Biochemist: The surface this nanobody covers is a mostly helical patch on a phage DNA-binding protein, mixing charged and hydrophobic side chains.

The target sequence is: MNNLINKINHWADSRGLKQADPKIQWMRITEEVGEIRDVLLKPTKFTEPQAALKDAIGDTLVTIIVLVHQLDLDVTECLSVAYEEIKNRKGKMVNGTFVKEEDLKTRESANSSHNSASAIIGD

The starting nanobody is: EVQLVESGGGLVQPGRSLTLSCAASGFTISSYIMGWYRQAPGKQRELVAAIRNDETYYADSVKGRFTISRDNAKNSIYLQMNSLRPEDTALYYCAAHSVSFDDETYWGQGTQVTVSS

Structure prediction before any mutation:
């Protein structure tokens, strides 16, 4: 993982992408996420849906890594912060969906509506 | 051959409105992130507005006064500038950013907007 992140950052530097505006990069990320959605919801529109999904997921990760680089952040640190927050979170799987302990009182809570509306883009 | 051609700049009084146009050729704007930038003398170029599909961005200094729009049939974008201020005086550029991480950016030559009494 770290070796590939370093290669991607090197590639981004060679193309001047680190100096590009992070707000433009954010719009690229939303496009790549939309491609994941399109492959999942409309697989018959793709000659090779499984390959298209792998490509869309990979492109999404690359565009996020480039954004992190533009902001002078560390991808591993960002992941560590997120993991430290969740690793001891209590709850259990209900009908194939992880349900937090605070939501278990209502039982059979609707599938997690994690809207990952990130507000990383700030001035 | 890729080209972006801005038009619509000029000298206007404060409080007035102006519409900038950017006509694209050699590519289809619907496949790009389109943006308006501006650069005042001695200042860095700044992103003013951007559009991708139905998603827009505006710099805080222009929010509520400027509107970016797109006409795919004319392969053009526009910047409606209302309530113009002397601080809006700048050379305005149209830009097209590739949505892929193989990041080609195309620039126009710019159109001058001068807001002065």
């Amino acid at each position: 993982m770290n070796n590939l992140i370093n290669k991607i950052n090197h590639w981004a530097d060679s193309r001047g992408l680190k100096q590009a505006d992070p707000k433009i990069q954010w719009m690229r990320i939303t496009e790549e996420v939309g491609e994941i959605r399109d492959v999942l919801l409309k697989p018959t529109k793709f000659t090779e849906p499984q390959a298209a999904l792998k490509d869309a997921i990979g492109d999404t990760l690359v565009t996020i890594i480039v954004l992190v680089h533009q902001l002078d952040l560390d991808v591993t640190e960002c992941l560590s912060v997120a993991y430290e927050e969740i690793k001891n979170r209590k709850g259990k799987m209900v009908n194939g969906t992880f349900v937090k302990e605070e939501d278990l009182k209502t039982r059979e809570s609707a599938n997690s509506s994690h809207n990952s509306a990130s507000a990383i883009i700030g001035d | 051959e890729v080209q972006l051609v801005e038009s619509g700049g000029g000298l206007v009084q404060p409080g007035r409105s102006l519409t900038l146009s950017c006509a694209a050729s050699g590519f289809t704007i619907s496949s790009y992130i389109m943006g308006w930038y501006r650069q005042a003398p001695g200042k860095q170029r700044e992103l003013v507005a951007a559009i991708r599909n139905d998603e827009t961005y505006y710099a805080d200094s222009v929010k509520g006064r400027f509107t970016i729009s797109r006409d795919n049939a004319k392969n053009s974008i526009y910047l409606q500038m209302n309530s113009l201020r002397p601080e809006d005086t700048a050379l305005y550029y149209c830009a097209a950013h590739s949505v892929s991480f193989d990041d080609e950016t195309y620039w126009g030559q710019g159109t001058q907007v001068t807001v002065s009494s």

How should I read the comparisons?

Structural biologist: All structures and changes in binding are predictions, not measurements. Each mutant carries one substitution in the nanobody and is compared with the template, the best design so far. Numbering is sequential along each chain and follows no antibody scheme.

Biochemist: Does the aspartate 103 to serine mutant, in CDR3, retain less affinity than the starting template?

Structural biologist: No, its predicted affinity is about the same. Asp103 rests against target Leu17 and forms a salt bridge with target Arg28, while serine makes no lasting contact. That bridge appears dispensable.

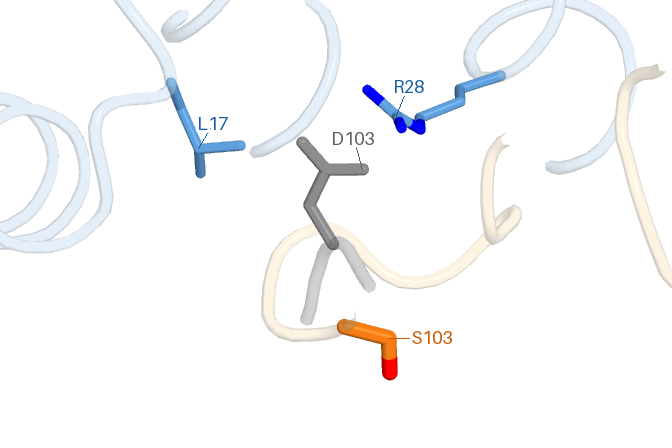
Aspartate 103 to serine, with the old side chain gray, the new one orange, and target Leu17 and Arg28 blue. The close-ups each come from a single predicted structure, whose polar contacts are dashed; the text goes by what most predictions agree on, which may be fewer bonds.

Biochemist: True or false: isoleucine 33 to threonine, in CDR1, loosens binding.

Structural biologist: True, it is predicted to bind less tightly. Ile33 lies against target Ile24, Met27 and Arg28. The mutant cannot be placed reliably on the target, so I can only infer that smaller, polar threonine covers this patch poorly.

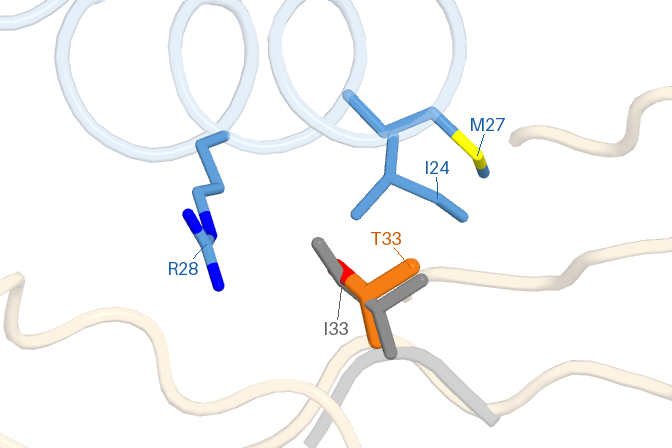
Isoleucine 33 to threonine, with target Ile24, Met27 and Arg28.

Biochemist: Is the phenylalanine 101 to isoleucine mutant, in CDR3, going to bind worse?

Structural biologist: No, about equally in the prediction. Phenylalanine touches target Trp11, Asp59, Val62 and Thr63, and isoleucine keeps only Asp59 and Thr63. The ring's extra reach seems to earn little.

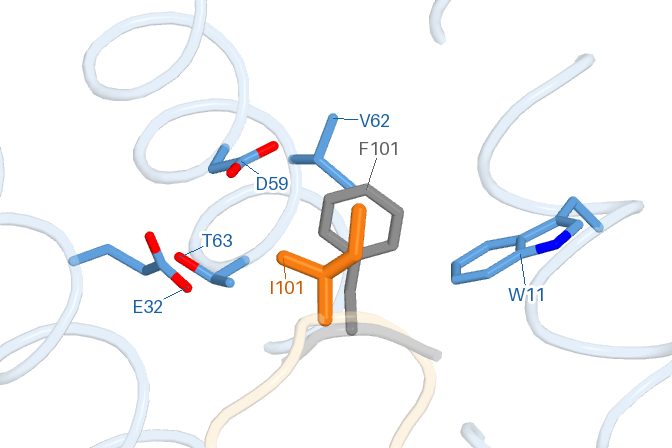
Phenylalanine 101 to isoleucine, with target Trp11, Asp59, Val62 and Thr63.

Biochemist: In what direction, if any, would valine 99 to tyrosine, also in CDR3, move binding?

Structural biologist: Predicted binding stays put. Either side chain leans on target Glu31, and the ring finds no additional partner, although nanobody Arg52 now touches target Thr30.

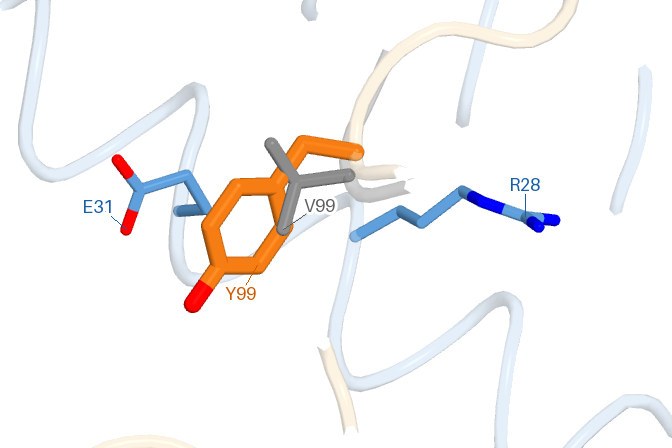
Valine 99 to tyrosine, with target Arg28 and Glu31.

Biochemist: Does valine 99 to leucine leave less affinity than the template has?

Structural biologist: No, computed affinity is similar. Like tyrosine, leucine preserves the contact with target Glu31, and nanobody Arg52 again reaches target Thr30 without evident benefit.

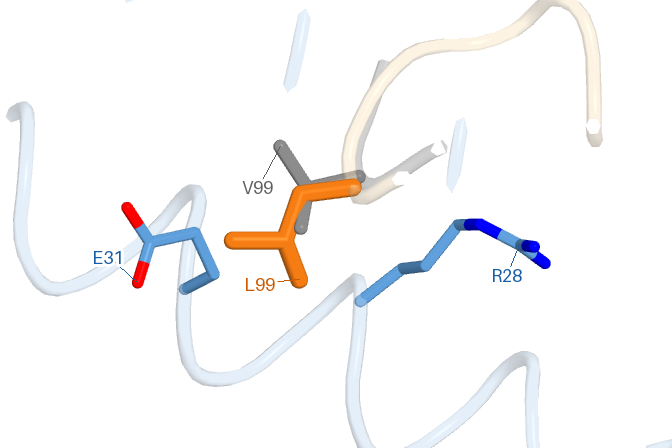
Valine 99 to leucine, with target Arg28 and Glu31.

Biochemist: True or false: tyrosine 57 to phenylalanine, in CDR2, weakens binding.

Structural biologist: False; modelled binding is roughly equal. Both rings sit against target Lys23, which suggests that the hydroxyl contributes little.

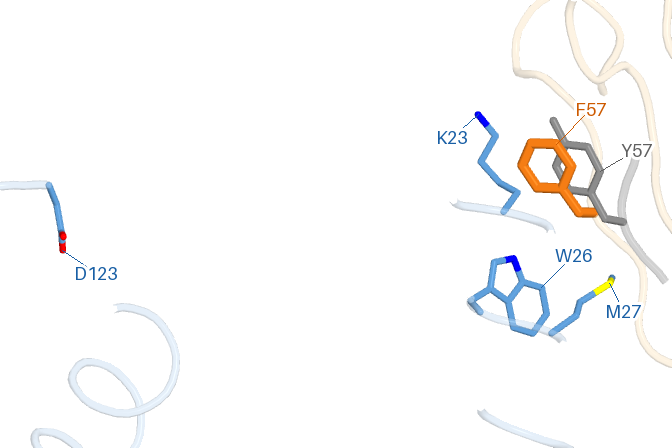
Tyrosine 57 to phenylalanine, with target Lys23, Trp26 and Met27.

Biochemist: Is the valine 99 to asparagine mutant going to bind worse?

Structural biologist: No, it is expected to bind about equally. Asparagine still meets target Glu31, and nanobody Asp102 gains a backbone hydrogen bond with target Arg15. Position 99 apparently accepts polar and hydrophobic side chains alike.

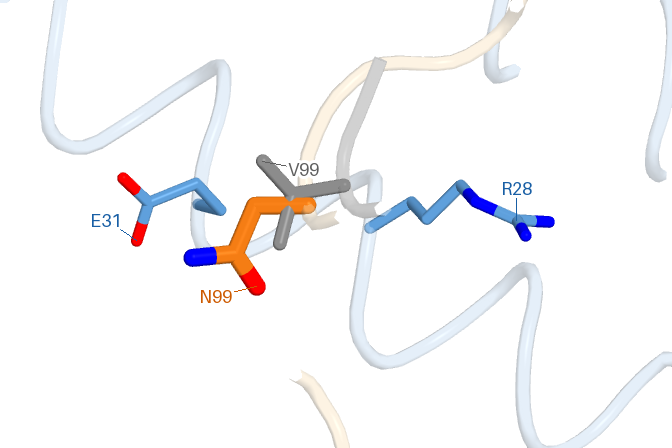
Valine 99 to asparagine, with target Arg28 and Glu31.

Biochemist: Which way, if any, would isoleucine 51 to leucine, in CDR2, shift binding?

Structural biologist: Neither way, by prediction. Both isomers only graze target Met27, and a new hydrogen bond from nanobody Asn53 to target Glu31 brings no clear advantage.

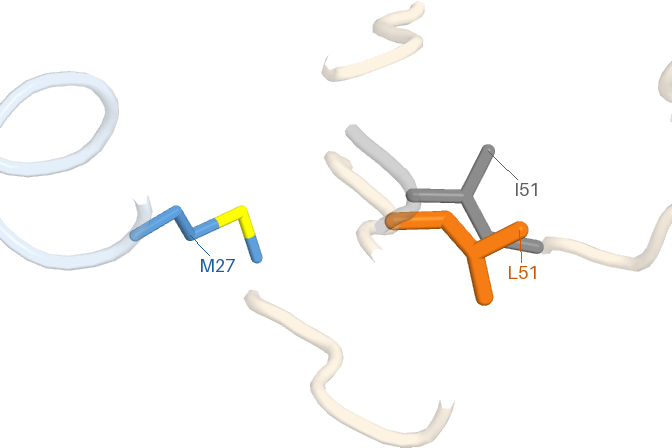
Isoleucine 51 to leucine, with target Met27.

Biochemist: Does the serine 98 to glutamine mutant, in CDR3, retain less affinity?

Structural biologist: No, it is predicted to retain about the same. Both residues make a backbone hydrogen bond with target Arg28, an interaction that plausibly depends little on the side chain at 98.

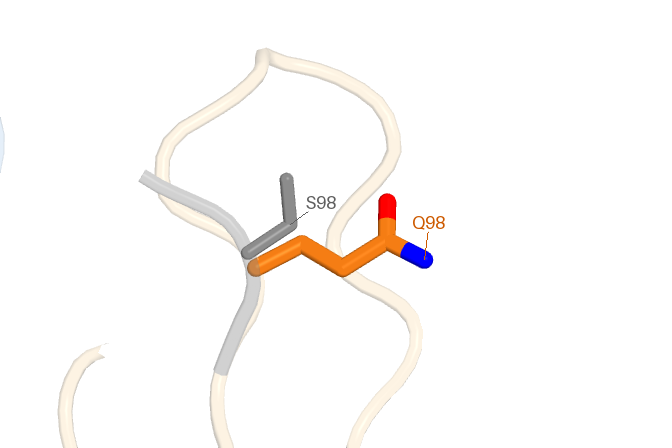
Serine 98 to glutamine, with no target residue near enough to be drawn.

Biochemist: True or false: the asparagine 53 to aspartate mutant, in CDR2, binds less tightly.

Structural biologist: False; computed binding is roughly level. Asparagine only brushes target Glu31, while aspartate puts a negative charge beside that carboxylate. Any repulsion may be offset as nanobody Arg52 meets target Thr30 and nanobody Ser100 gains a backbone hydrogen bond with target Arg28.

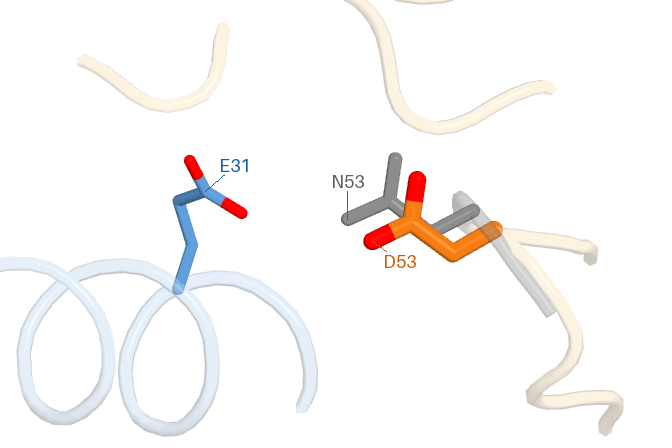
Asparagine 53 to aspartate, with target Glu31.

Biochemist: Is the arginine 52 to aspartate mutant, in CDR2, going to bind worse?

Structural biologist: No, about equally, according to the prediction. Arginine forms a salt bridge with target Glu31. Aspartate touches target Met27 and Glu31, but loses the bridge and, along with nanobody Asp54, brings like charge near Glu31. The contacts do not explain why this is tolerated.

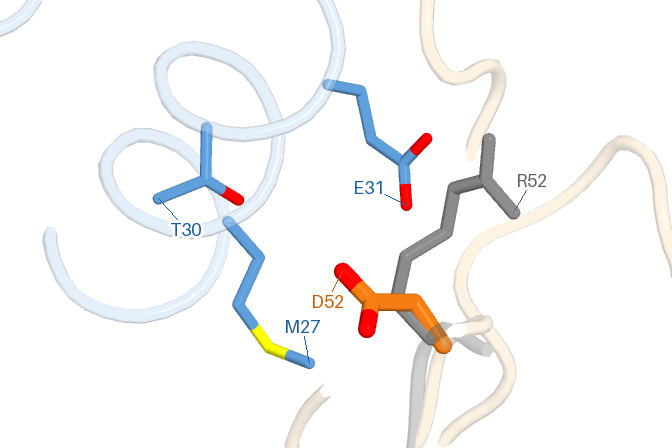
Arginine 52 to aspartate, with target Met27, Thr30 and Glu31.

Biochemist: In what direction, if any, would tyrosine 57 to alanine move binding?

Structural biologist: Upward in the prediction, so this mutant replaces the starting design as the template. Alanine touches target Lys23 just as tyrosine does, leaving the gain unexplained by contacts. Since phenylalanine changes little, the benefit may come from removing a bulky ring that hinders a close fit.

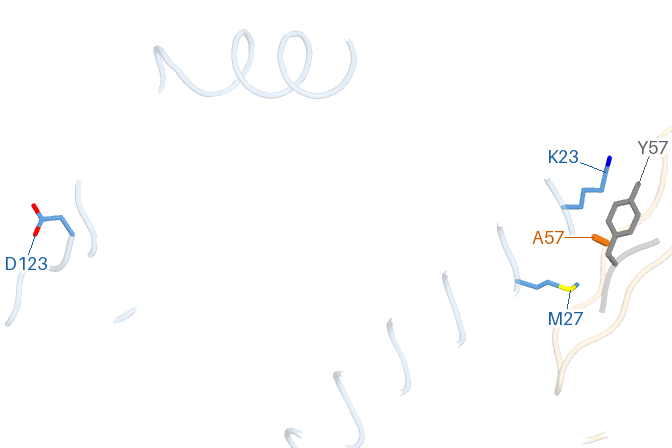
Tyrosine 57 to alanine, with target Lys23, Met27 and Asp123.

Biochemist: With Ala57 in place, does valine 99 to leucine cost affinity?

Structural biologist: No, predicted affinity is again about the same. The contact with target Glu31 persists. Nanobody Arg52 adds a hydrogen bond to target Thr30, and nanobody Asp102 a salt bridge with target Arg15. Such polar pairings compete with water, which may limit their value.

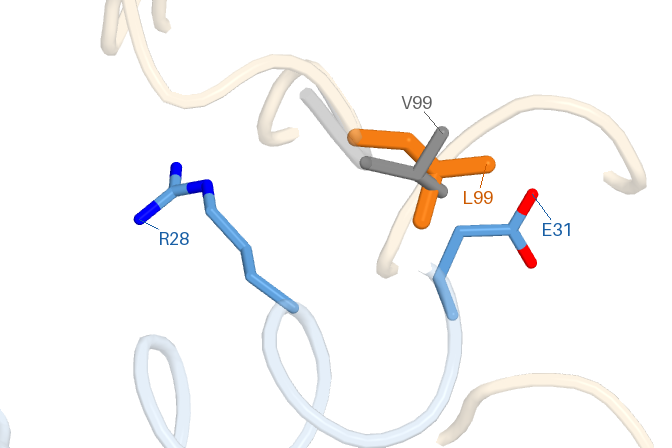
Valine 99 to leucine, with target Arg28 and Glu31.

Biochemist: True or false: arginine 52 to lysine loosens binding.

Structural biologist: False; modelled binding is roughly equal. Lysine keeps the positive charge and the salt bridge with target Glu31, while giving up arginine's contact with target Met27 at no apparent cost.

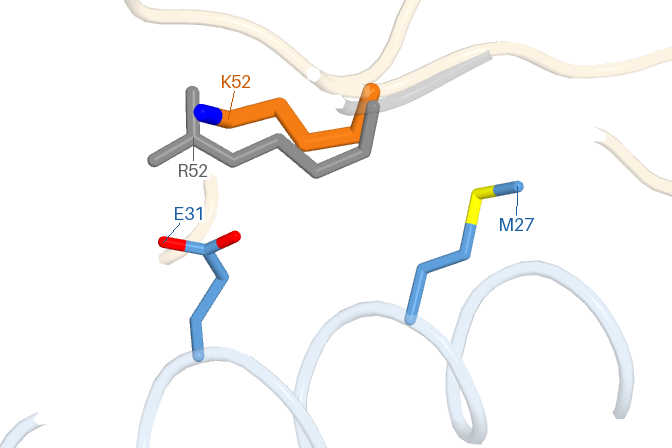
Arginine 52 to lysine, with target Met27 and Glu31.

Biochemist: Is the threonine 56 to tryptophan mutant, in CDR2, going to bind worse?

Structural biologist: No, similar binding is expected. Threonine skims target Met27, and even tryptophan only skims Met27 and Trp26, so its bulk seems largely unused. Nanobody Arg52 gains a hydrogen bond to target Thr30 and nanobody Phe101 touches target Thr63, to little effect.

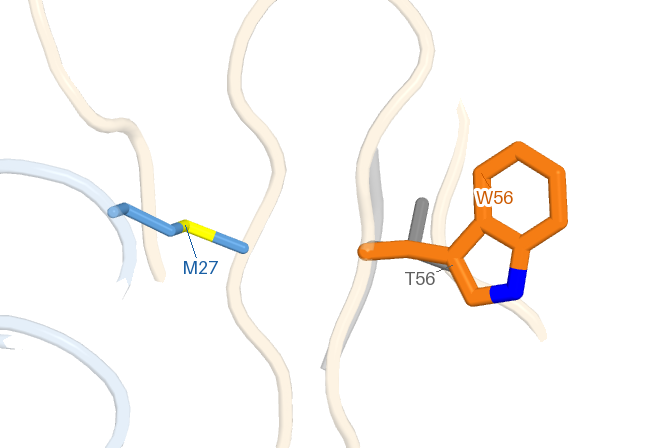
Threonine 56 to tryptophan, with target Met27.

Biochemist: Which way, if any, would isoleucine 33 to tyrosine move binding?

Structural biologist: Downward, by prediction. Tyrosine keeps target Met27 and Arg28 and hydrogen-bonds to target Glu31, but loses target Ile24, while nanobody Val99 loses its contact with Glu31. Taken with threonine, this suggests that the site prefers a hydrophobic side chain of isoleucine's size and shape.

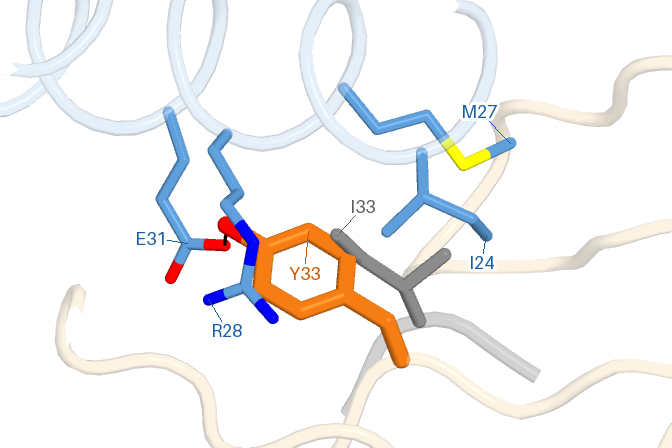
Isoleucine 33 to tyrosine, with target Ile24, Met27, Arg28 and Glu31.

Biochemist: Does the phenylalanine 101 to methionine mutant retain less affinity than the template?

Structural biologist: No, it is predicted to hold more, and Met101 joins Ala57 in the template. In the Ala57 background, phenylalanine touches target Trp11, Asp59 and Val62. Methionine leaves Asp59, keeps Trp11 and Val62, and adds target Leu17, Gln25, Arg28, Thr63 and Val66. Its flexible, unbranched chain probably fits this largely hydrophobic pocket in a way that neither a rigid ring nor the shorter, branched isoleucine can.

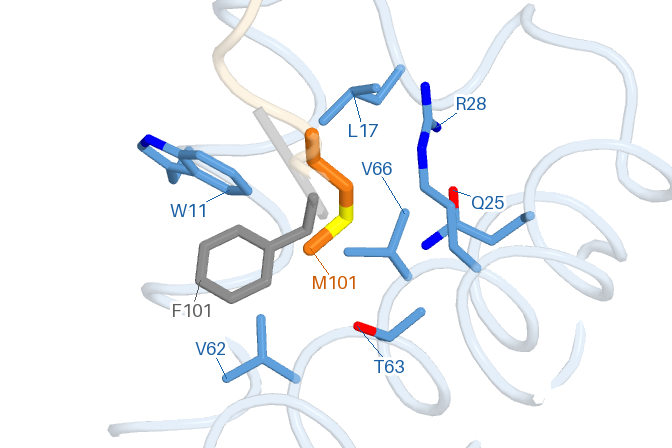
Phenylalanine 101 to methionine, with target Trp11, Leu17, Gln25, Arg28, Val62, Thr63 and Val66.

Biochemist: True or false: the glutamate 55 to leucine mutant, in CDR2, binds less tightly.

Structural biologist: False; it is computed to bind more tightly, and Leu55 enters the template. Glutamate lies against target Trp26 and Thr30 and hydrogen-bonds to the latter. Leucine loses that bond but keeps both neighbours, and a nonpolar side chain plausibly suits the tryptophan better than a carboxylate that must shed water. Nanobody Arg52 also settles against target Glu31, and nanobody Asn53 hydrogen-bonds to it, which may contribute.

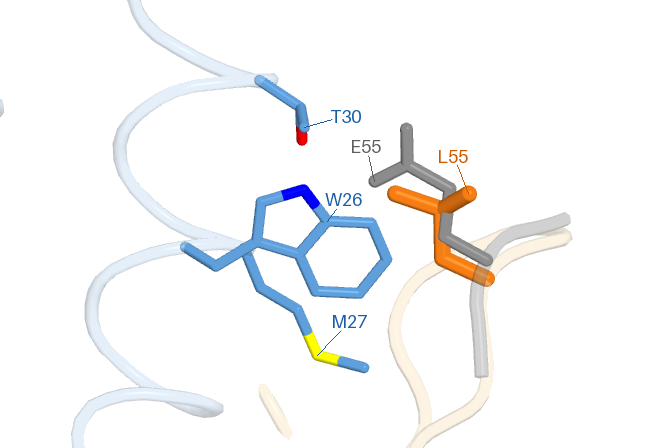
Glutamate 55 to leucine, with target Trp26, Met27 and Thr30.

Biochemist: On this template, is the arginine 52 to lysine mutant going to bind worse?

Structural biologist: No, about equally in the prediction, so arginine stays. Lysine again loses target Met27 and preserves the salt bridge with target Glu31, suggesting that the two bases are interchangeable here.

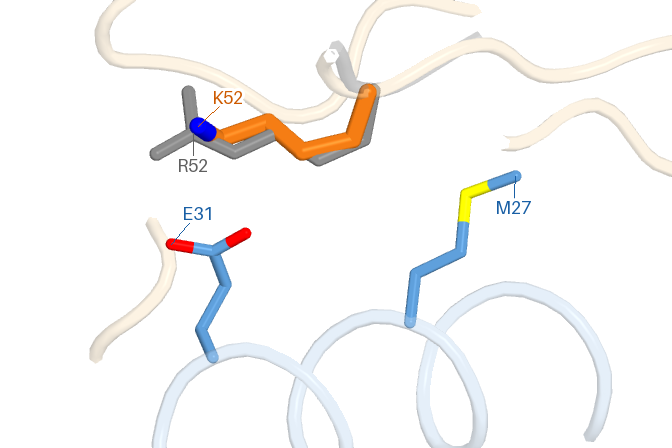
Arginine 52 to lysine, with target Met27 and Glu31.

Biochemist: Which design is best overall?

Structural biologist: The one combining tyrosine 57 to alanine, phenylalanine 101 to methionine and glutamate 55 to leucine. Its predicted binding is far better than the starting nanobody's, though confidence in the modelled interface is only moderate.

Its sequence is: EVQLVESGGGLVQPGRSLTLSCAASGFTISSYIMGWYRQAPGKQRELVAAIRNDLTAYADSVKGRFTISRDNAKNSIYLQMNSLRPEDTALYYCAAHSVSMDDETYWGQGTQVTVSS

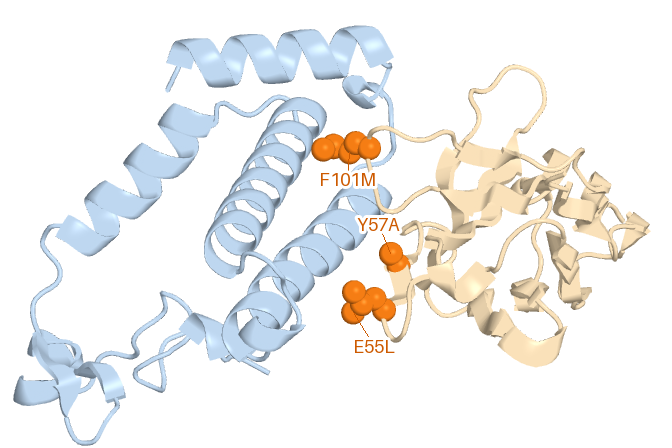
The whole complex, with the target pale blue, the nanobody pale orange, and its Leu55, Ala57 and Met101 side chains as orange spheres.

Biochemist: So what does this target want from a binder?

Structural biologist: The predictions favor well-fitted nonpolar side chains against its helices. That means flexible methionine at nanobody position 101, among target Trp11, Leu17, Val62 and Val66; isoleucine at 33, over target Ile24, Met27 and Arg28; leucine at 55, beside target Trp26 and Thr30; and a small residue, alanine, at 57, next to target Lys23. Nanobody Leu47, Ala50 and His97 also line the interface, but no mutant tests them.

Charge pairing seems to matter less, since the salt bridges from nanobody positions 52 and 103 can each be lost from the starting design with little predicted change. Positions 51, 53, 56, 98 and 99 tolerate the substitutions tried. The predictions argue against threonine or tyrosine at 33, and against keeping an aromatic ring at 57, glutamate at 55, or phenylalanine at 101, where isoleucine does no better.